# Reading a nanobody interface on the DbpA/CsdA RNA-binding domain

The starting design is a nanobody that rests all three CDR loops on a largely helical patch of its target, a bacterial DEAD box helicase DbpA/CsdA RNA-binding domain-containing protein. Every structure and binding effect here is predicted by computation, not measured in a laboratory.

Target sequence: MARLWMSVGEAHGVAPGDVVGCILGETGLPSGTVGVVDIRERHTFVDVAAESANAIITKLNRTTIRGQRLKVKFA

Starting nanobody: QVKLEESGGGLVQAGRSLRLSCAASEHTKNVIKMGWFRQAPGKERESVAVILFWNGRTSYADSVKGRFTISRDNAKKTLYLQMNSLKPEDTAVYYCAARDYTKNYFDSWGQGTQVTVSS

Here is the predicted structure of the unmutated complex.
Amino acid sequence: MARLWMSVGEAHGVAPGDVVGCILGETGLPSGTVGVVDIRERHTFVDVAAESANAIITKLNRTTIRGQRLKVKFA
Amino acid sequence: QVKLEESGGGLVQAGRSLRLSCAASEHTKNVIKMGWFRQAPGKERESVAVILFWNGRTSYADSVKGRFTISRDNAKKTLYLQMNSLKPEDTAVYYCAARDYTKNYFDSWGQGTQVTVSS
């Protein structure tokens, strides 16, 4: 697993389903791709399959969660 | 598991409008999408409208496009289906459903609300 940092958190109304739904829905990857989701106030850490991390970063940097433009990088 | 309770069904004349509501109880944090489904007598249950939670994108069955609108109020944890220009073929039991991210299917369902459209 690789840990990613996401520029959204509780302050933006983000819940675990939004994080997982965004990753799987935007990438088409299987449900086992996503591990622990740790939502903080203004950012989120999420564990993903290491082999998928670059694809996830690429896709999610082009999308939004809850109307918020995402920035995603390695933690 | 999310508890879902539909309301707003009834008898309505063709060409008129009806708005369905679905109250979601607790545990919506893990929900990735919700939708409305319907089942007419002697037919299989079909998807009517779906909304994705993370980005708000919606999809509709071809038979209801332009007439029905799905929407969600996050603060009230309520899902809506605005049904305009109703036709007799829209007559069915309408179900609210939700999908938890741990499932590959809609795993939570309401009891349904009857919509009857008369000519």
């Amino acid at each position: 697993m690789a840990r990613l940092w996401m520029s959204v958190g509780e302050a933006h109304g983000v819940a675990p389903g939004d994080v997982v739904g965004c990753i799987l829905g935007e990438t088409g990857l299987p449900s086992g791709t996503v591990g622990v989701v740790d939502i903080r106030e203004r950012h989120t850490f999420v564990d993903v399959a290491a082999e998928s991390a670059n694809a996830i970063i690429t896709k999610l940097n082009r999308t939004t969660i809850r109307g918020q433009r995402l920035k995603v990088k390695f933690a | 598991q999310v508890k879902l309770e539909e309301s707003g069904g009834g008898l309505v004349q063709a060409g008129r409008s009806l708005r369905l509501s679905c109250a979601a109880s607790e545990h919506t944090k893990n929900v990735i999408k919700m939708g409305w489904f319907r089942q007419a007598p002697g037919k299989e249950r079909e998807s009517v409208a779906v909304i994705l939670f993370w980005n708000g994108r919606t999809s509709y069955a071809d038979s209801v496009k332009g007439r029905f609108t799905i929407s969600r109020d996050n603060a009230k944890k309520t899902l809506y289906l605005q049904m305009n220009s109703l036709k007799p073929e829209d007559t069915a039991v309408y179900y609210c459903a939700a999908r938890d991210y741990t499932k590959n299917y809609f795993d939570s369902w309401g009891q349904g609300t009857q919509v009857t459209v008369s000519s």

Numbering runs sequentially along each chain rather than following an antibody scheme. In CDR1, K29 lies against target A15 and shares a backbone hydrogen bond with target G17, while I32 covers target G17 and G21. In CDR2, W54 spreads over target D18, G21, C22 and G25, hydrogen-bonds to target E26 and pairs backbones with target R66.

Target E26 also takes a hydrogen bond from binder N55 and forms a salt bridge with binder R57. In CDR3, Y101 rests on target P16 and V20. Framework R72 sits near target R66, another positive charge.

## F53->Y

Q: What does adding a hydroxyl with F53->Y do in CDR2?

A: The variant ranks worse than the starting design. Both rings only graze target D18 and R66, so the contacts do not explain the loss.

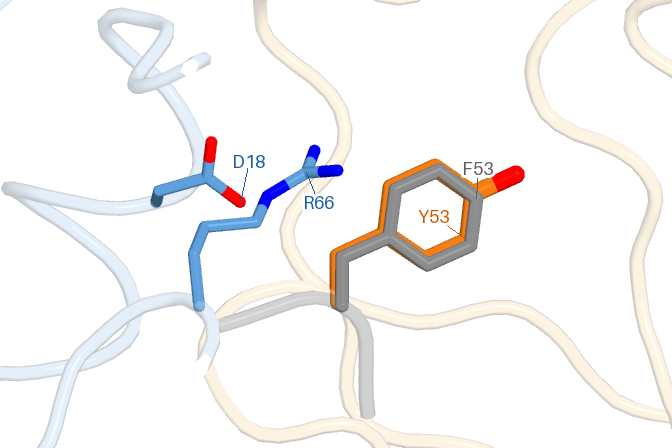
F53->Y near target D18 and R66, with the old side chain gray, the new one orange and target residues blue. Only one of the repeated predictions is pictured each time, with dashes for its possible hydrogen bonds; the text goes by what most predictions agree on, which may be fewer bonds.

## W54->I

Q: How does W54->I, from an aromatic to a branched aliphatic side chain, fare?

A: Predicted binding is much weaker. Tryptophan covers target D18, G21, C22 and G25 and bonds to E26, whereas the variant cannot be placed reliably. Glycines leave a helix's backbone exposed, and a flat ring probably fits that surface better than isoleucine does.

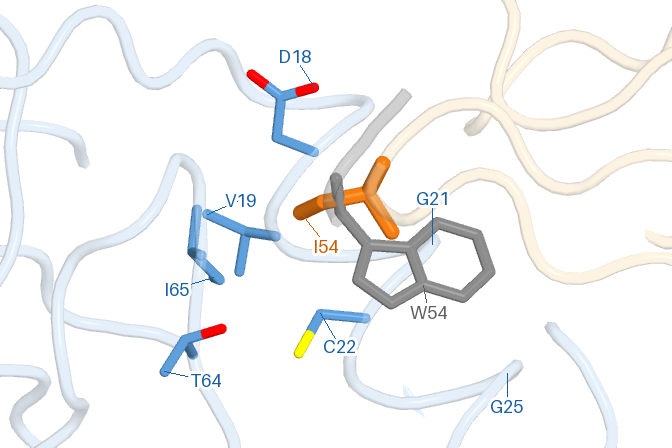
W54->I beside target D18, G21, C22 and G25.

## F53->W and N55->G

Q: What happens when CDR2 takes F53->W and N55->G together?

A: By the model, this variant is far less likely to bind. Beforehand, F53 brushes target D18 and R66, and N55 hydrogen-bonds to target E26; afterward, the binding geometry is uncertain. Added bulk, the missing amide or a looser loop could each be responsible.

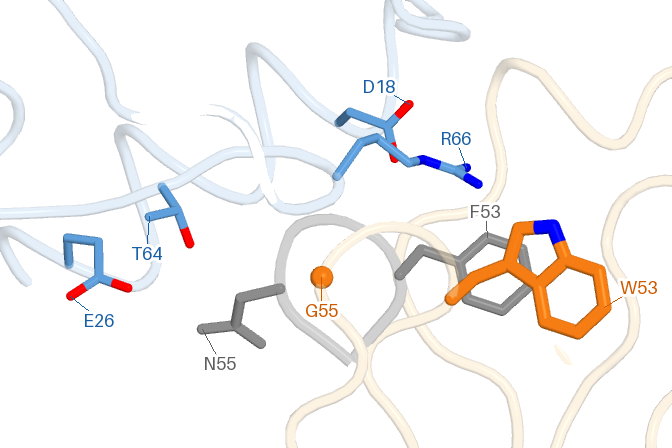
F53->W and N55->G laid onto the earlier design's pose, with target D18, E26, T64 and R66.

## W54->Q

Q: Where does the polar change W54->Q rank?

A: It ranks far worse than the start. No dependable pose replaces the one in which tryptophan lies across the target helix. Glutamine could in principle still donate a hydrogen bond to target E26, which suggests that this ability alone cannot stand in for the ring.

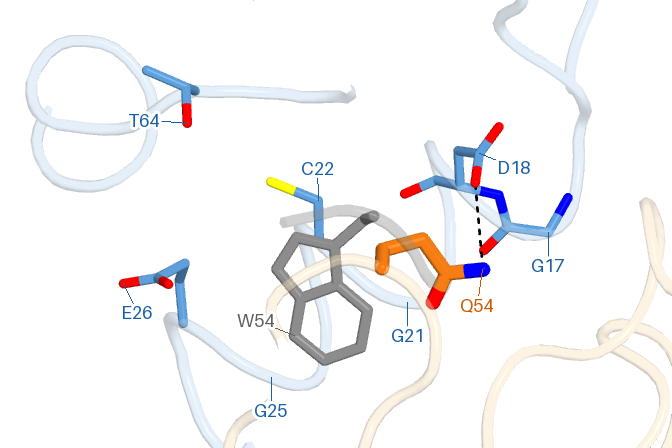
W54->Q among target D18, G21, C22, G25 and E26.

## K29->T and F53->L

Q: What comes of pairing K29->T in CDR1 with F53->L in CDR2?

A: The pair is predicted to be deleterious, so the start remains the best design so far. K29 originally meets target A15 and G17, while F53 makes only glancing contact. With the variant's placement unresolved, neither change can be singled out.

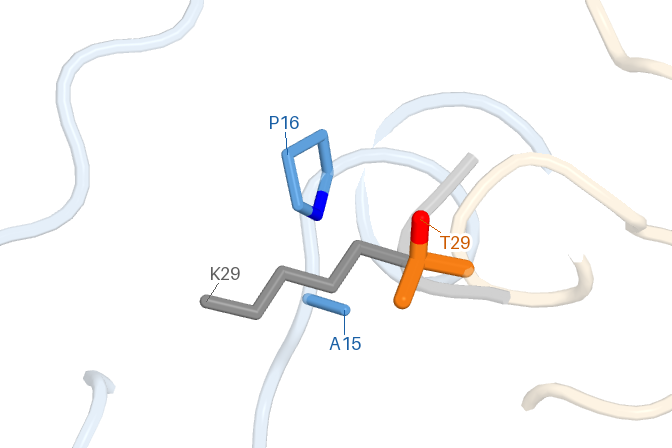
K29->T next to target A15 and P16.

## I32->M

Q: How does CDR1 respond to the unbranched side chain of I32->M?

A: Predicted binding is stronger, and M32 is carried forward in the best design so far. Isoleucine touches target G17 and G21, while methionine here touches only G21. Added contact therefore does not explain the gain; a flexible chain may simply settle more comfortably against the helix.

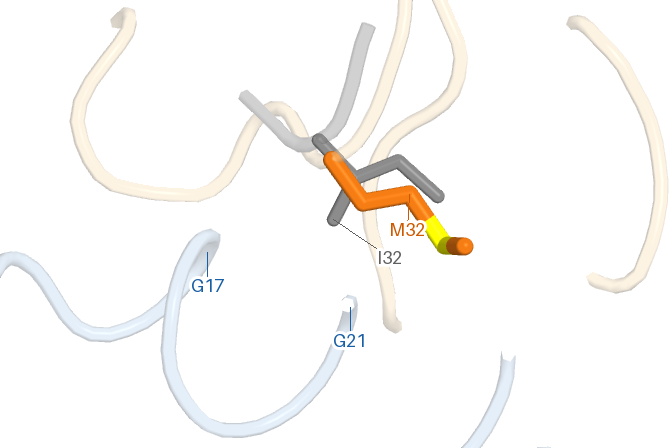
I32->M against target G17 and G21.

## W54->Y and R99->F

Q: What is the effect of W54->Y in CDR2 combined with R99->F in CDR3?

A: The combination is predicted to be beneficial, and both changes join M32 in the best design so far. Tyrosine retains packing with target D18, G21 and C22 and the hydrogen bonds to E26 and R66. It gives up target G25 but now lies against E26 and I65.

Binder position 99 has no consistent target contact either way, though it could influence the shape of CDR3. The tyrosine's fit is a plausible cause, but neither change is tested alone.

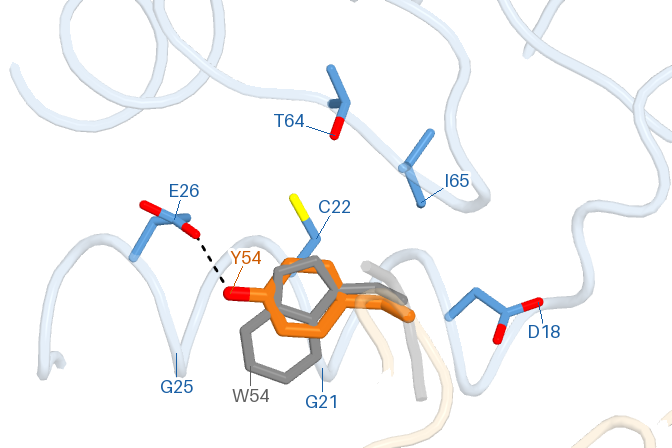
W54->Y with target D18, G21, C22, G25, E26 and I65.

## Y54->G

Q: What follows when Y54->G removes the side chain altogether?

A: The variant is expected to be a weaker binder. Glycine keeps the backbone bond to target R66 and adds one to D18, but the ring's packing disappears. Binder M32 now reaches target L24, and binder N55 meets target C22 and bonds to E26, which may cushion the loss.

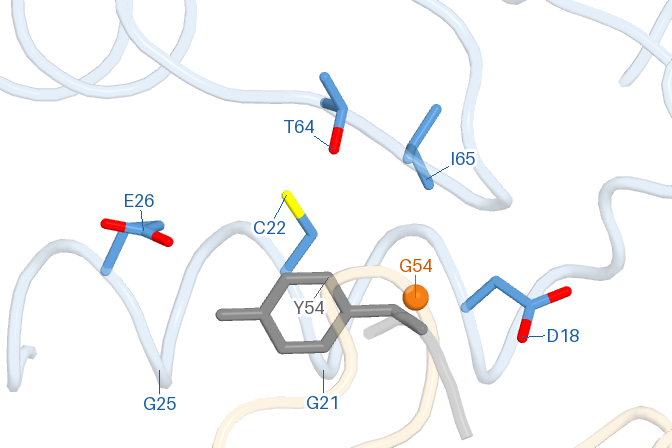
Y54->G facing target D18, G21, C22, E26 and I65.

## Y54->P and N104->S

Q: How do Y54->P in CDR2 and N104->S in CDR3 perform together?

A: They rank far worse than the best design so far. In that design Y54 covers the target helix and N104 hydrogen-bonds to target S31, but the variant has no trustworthy pose. Proline removes the aromatic ring and constrains the backbone, although the serine may share the blame.

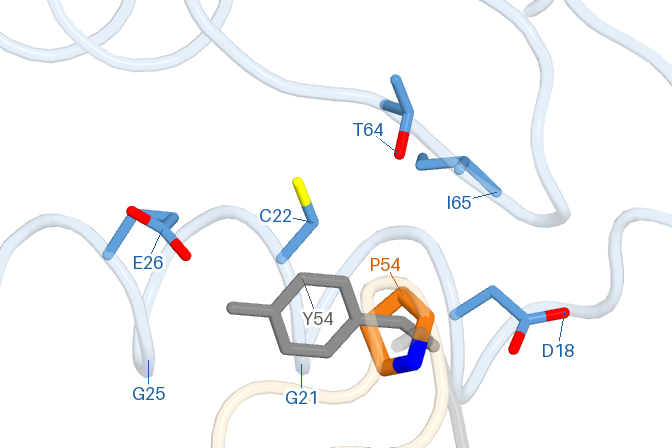
Y54->P near target D18, G21, C22, E26 and I65.

## N30->T and Y54->A

Q: What about N30->T in CDR1 alongside Y54->A?

A: This pair is predicted to be strongly deleterious. Alanine keeps target D18, C22, I65 and the R66 backbone bond, but loses G21 and E26. Binder position 30 goes from skimming target P16 and G17 to skimming only G17.

New contacts from binder K29, L52 and N55, to target P16, G21 and E26 respectively, do not compensate. The missing ring is a likely contributor, but glycine alone costs less, so T30 may matter too.

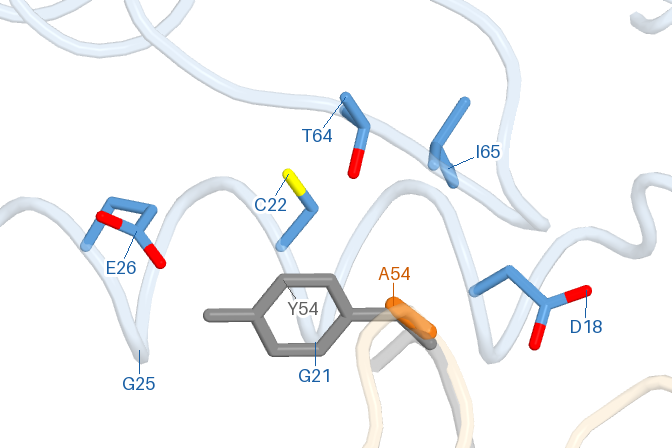
Y54->A beside target D18, G21, C22, E26 and I65.

## Y101->N

Q: How does Y101->N, which puts a small amide in CDR3, compare?

A: A much weaker binder is expected. Tyrosine spans target P16, G17 and V20, whereas asparagine reaches only V20. This largely nonpolar patch seems poorly served by a short polar group.

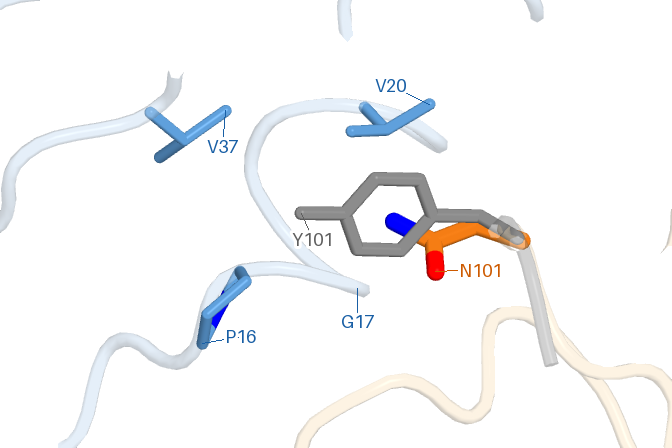
Y101->N with target P16, G17, V20 and V37.

## N104->L

Q: What does the polar-to-nonpolar change N104->L do?

A: It makes the nanobody less likely to bind, by the model. Leucine still touches target S31, but cannot make asparagine's hydrogen bond. Since the two side chains are similar in shape, the polar interaction appears to be what counts.

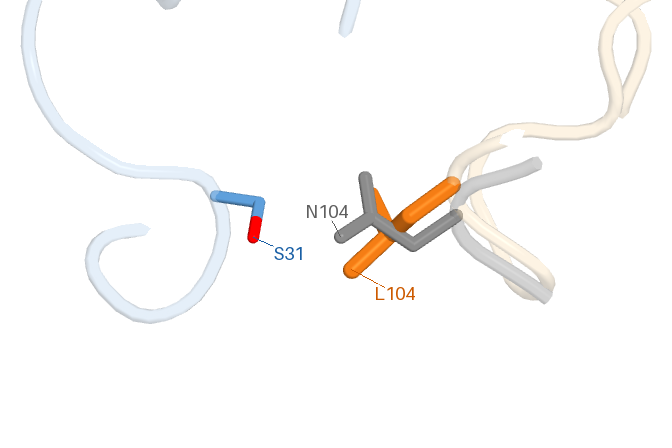
N104->L next to target S31.

## K29->F

Q: Where does K29->F, an aromatic ring in CDR1, land?

A: It ranks worse. Phenylalanine preserves the contact with target A15 and the backbone bond to G17, and even adds P16, so the contacts leave the result unexplained. Lysine's charge or flexibility may be useful here.

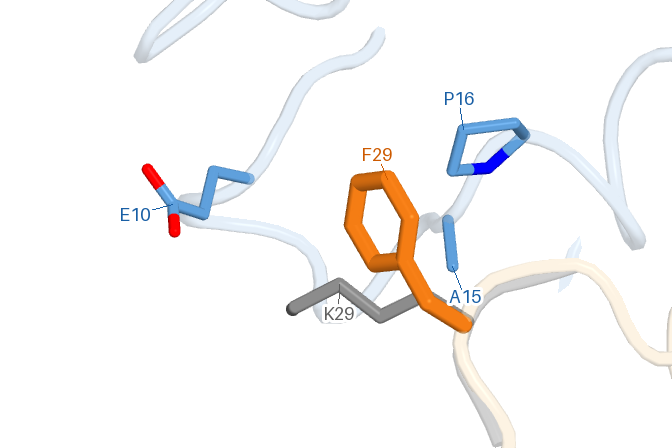
K29->F near target E10, A15 and P16.

## K29->W and V31->K

Q: What if CDR1 carries both K29->W and V31->K?

A: Predicted binding is far weaker. Before the changes, K29 engages target A15 and G17, and V31 lightly touches that same glycine; after them, no convincing arrangement emerges. Either the bulky ring or the relocated charge might disturb the loop.

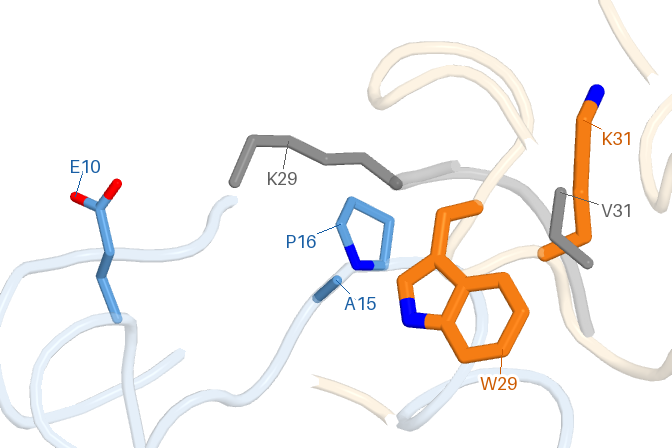
K29->W and V31->K laid onto the earlier design's pose, with target E10, A15 and P16.

## M32->Q

Q: How does M32->Q, similar in length but polar, fare?

A: The change is predicted to be neutral, and M32 stays. In the best design so far, methionine contacts target V20 and G21, while glutamine contacts only G21. A long, flexible shape may matter more here than hydrophobicity.

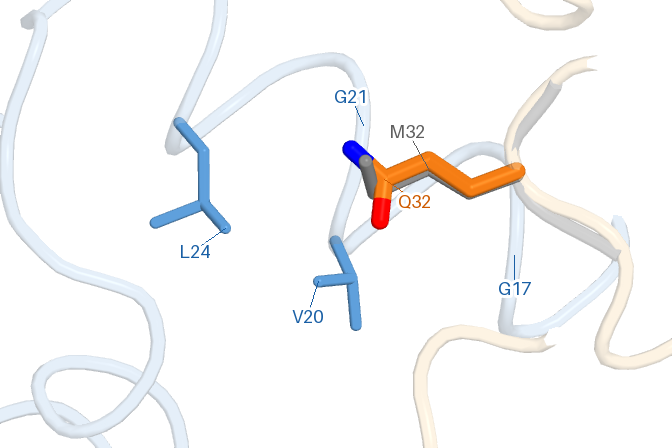
M32->Q against target G17, V20, G21 and L24.

## Y101->I

Q: What results from making the CDR3 side chain aliphatic with Y101->I?

A: The variant ranks about the same, and Y101 is retained. Isoleucine covers target P16, G17 and V20 just as tyrosine does. Nonpolar coverage apparently suffices, without a ring or a hydroxyl.

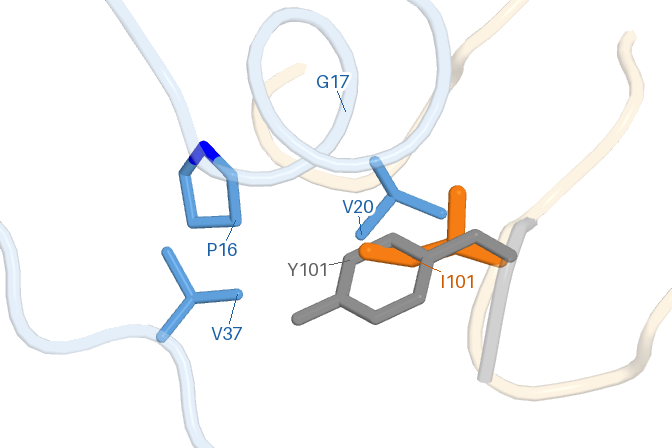
Y101->I beside target P16, G17, V20 and V37.

## Y101->T

Q: And what does Y101->T do at the same position?

A: By the model, binding becomes much less likely. Threonine keeps target V20 but loses P16 and G17, as asparagine does. It branches like isoleucine yet is smaller and more polar, supporting the idea that this position needs enough nonpolar bulk to span the patch.

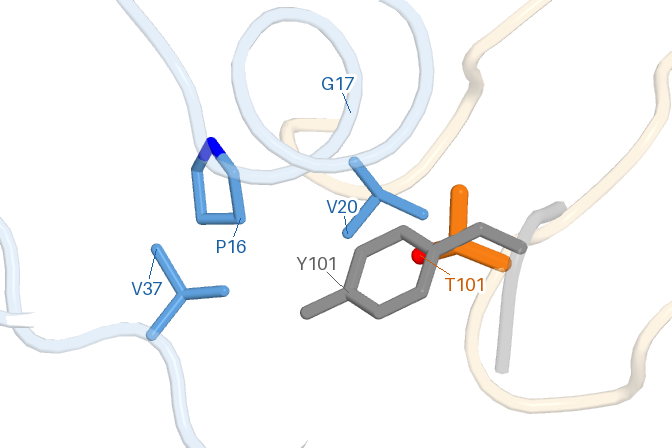
Y101->T facing target P16, G17, V20 and V37.

## M32->I

Q: With Y54 and F99 in place, what does M32->I do?

A: Predicted binding is weaker, so methionine is kept. Restoring isoleucine shifts the contacts from target V20 and G21 back to G17 and G21. Glutamine also lacks the V20 contact at no evident cost, so isoleucine's branching near the backbone is the more plausible problem.

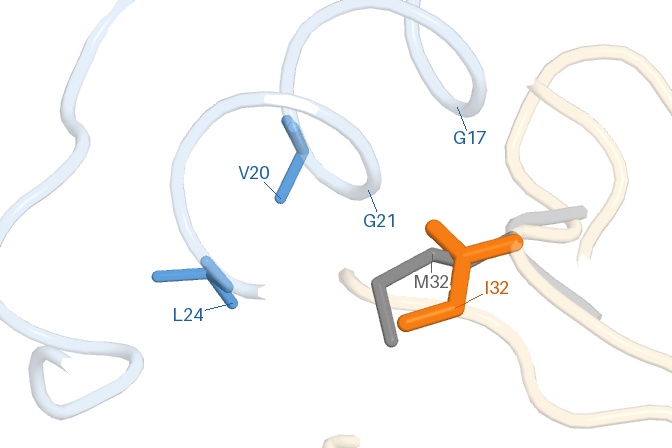
M32->I with target G17, V20, G21 and L24.

## The resulting design: I32->M, W54->Y and R99->F

The best design overall carries these three changes, ranks far better than the start and has a confidently predicted interface.

Final nanobody: QVKLEESGGGLVQAGRSLRLSCAASEHTKNVMKMGWFRQAPGKERESVAVILFYNGRTSYADSVKGRFTISRDNAKKTLYLQMNSLKPEDTAVYYCAAFDYTKNYFDSWGQGTQVTVSS

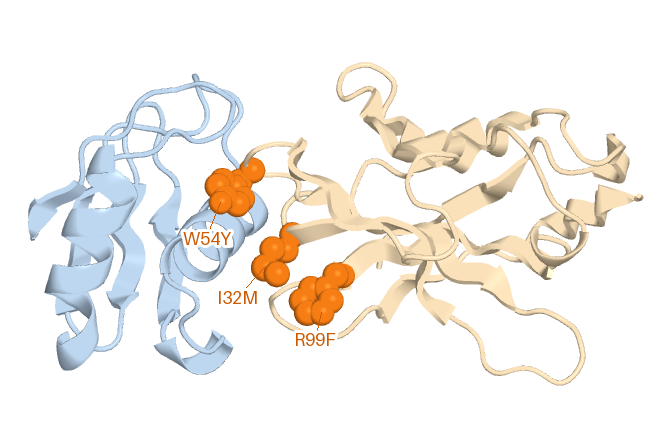
The whole final complex, with the target pale blue, the binder pale orange and side chains that differ from the start as orange spheres.

## What this target wants from a binder

The predictions favor an aromatic residue at binder position 54, lying over target D18, G21 and C22 and hydrogen-bonding to E26 while its backbone pairs with target R66. Tyrosine is the preferred choice in company with F99, whose own contribution is unknown. Position 101 calls for a sizeable hydrophobic side chain, tyrosine or isoleucine, across target P16, G17 and V20.

Around these anchors, the model prefers a long, flexible methionine or glutamine at binder position 32 over target G21, lysine at 29 beside target A15 and G17, and asparagine at 104 to hydrogen-bond with target S31.

On the binder, the predictions argue against removing the aromatic ring at 54, placing small polar residues at 101, or using isoleucine at 32, an aromatic at 29 or leucine at 104. They also favor leaving F53 alone, since every variant that alters it ranks worse despite its faint contact with the target.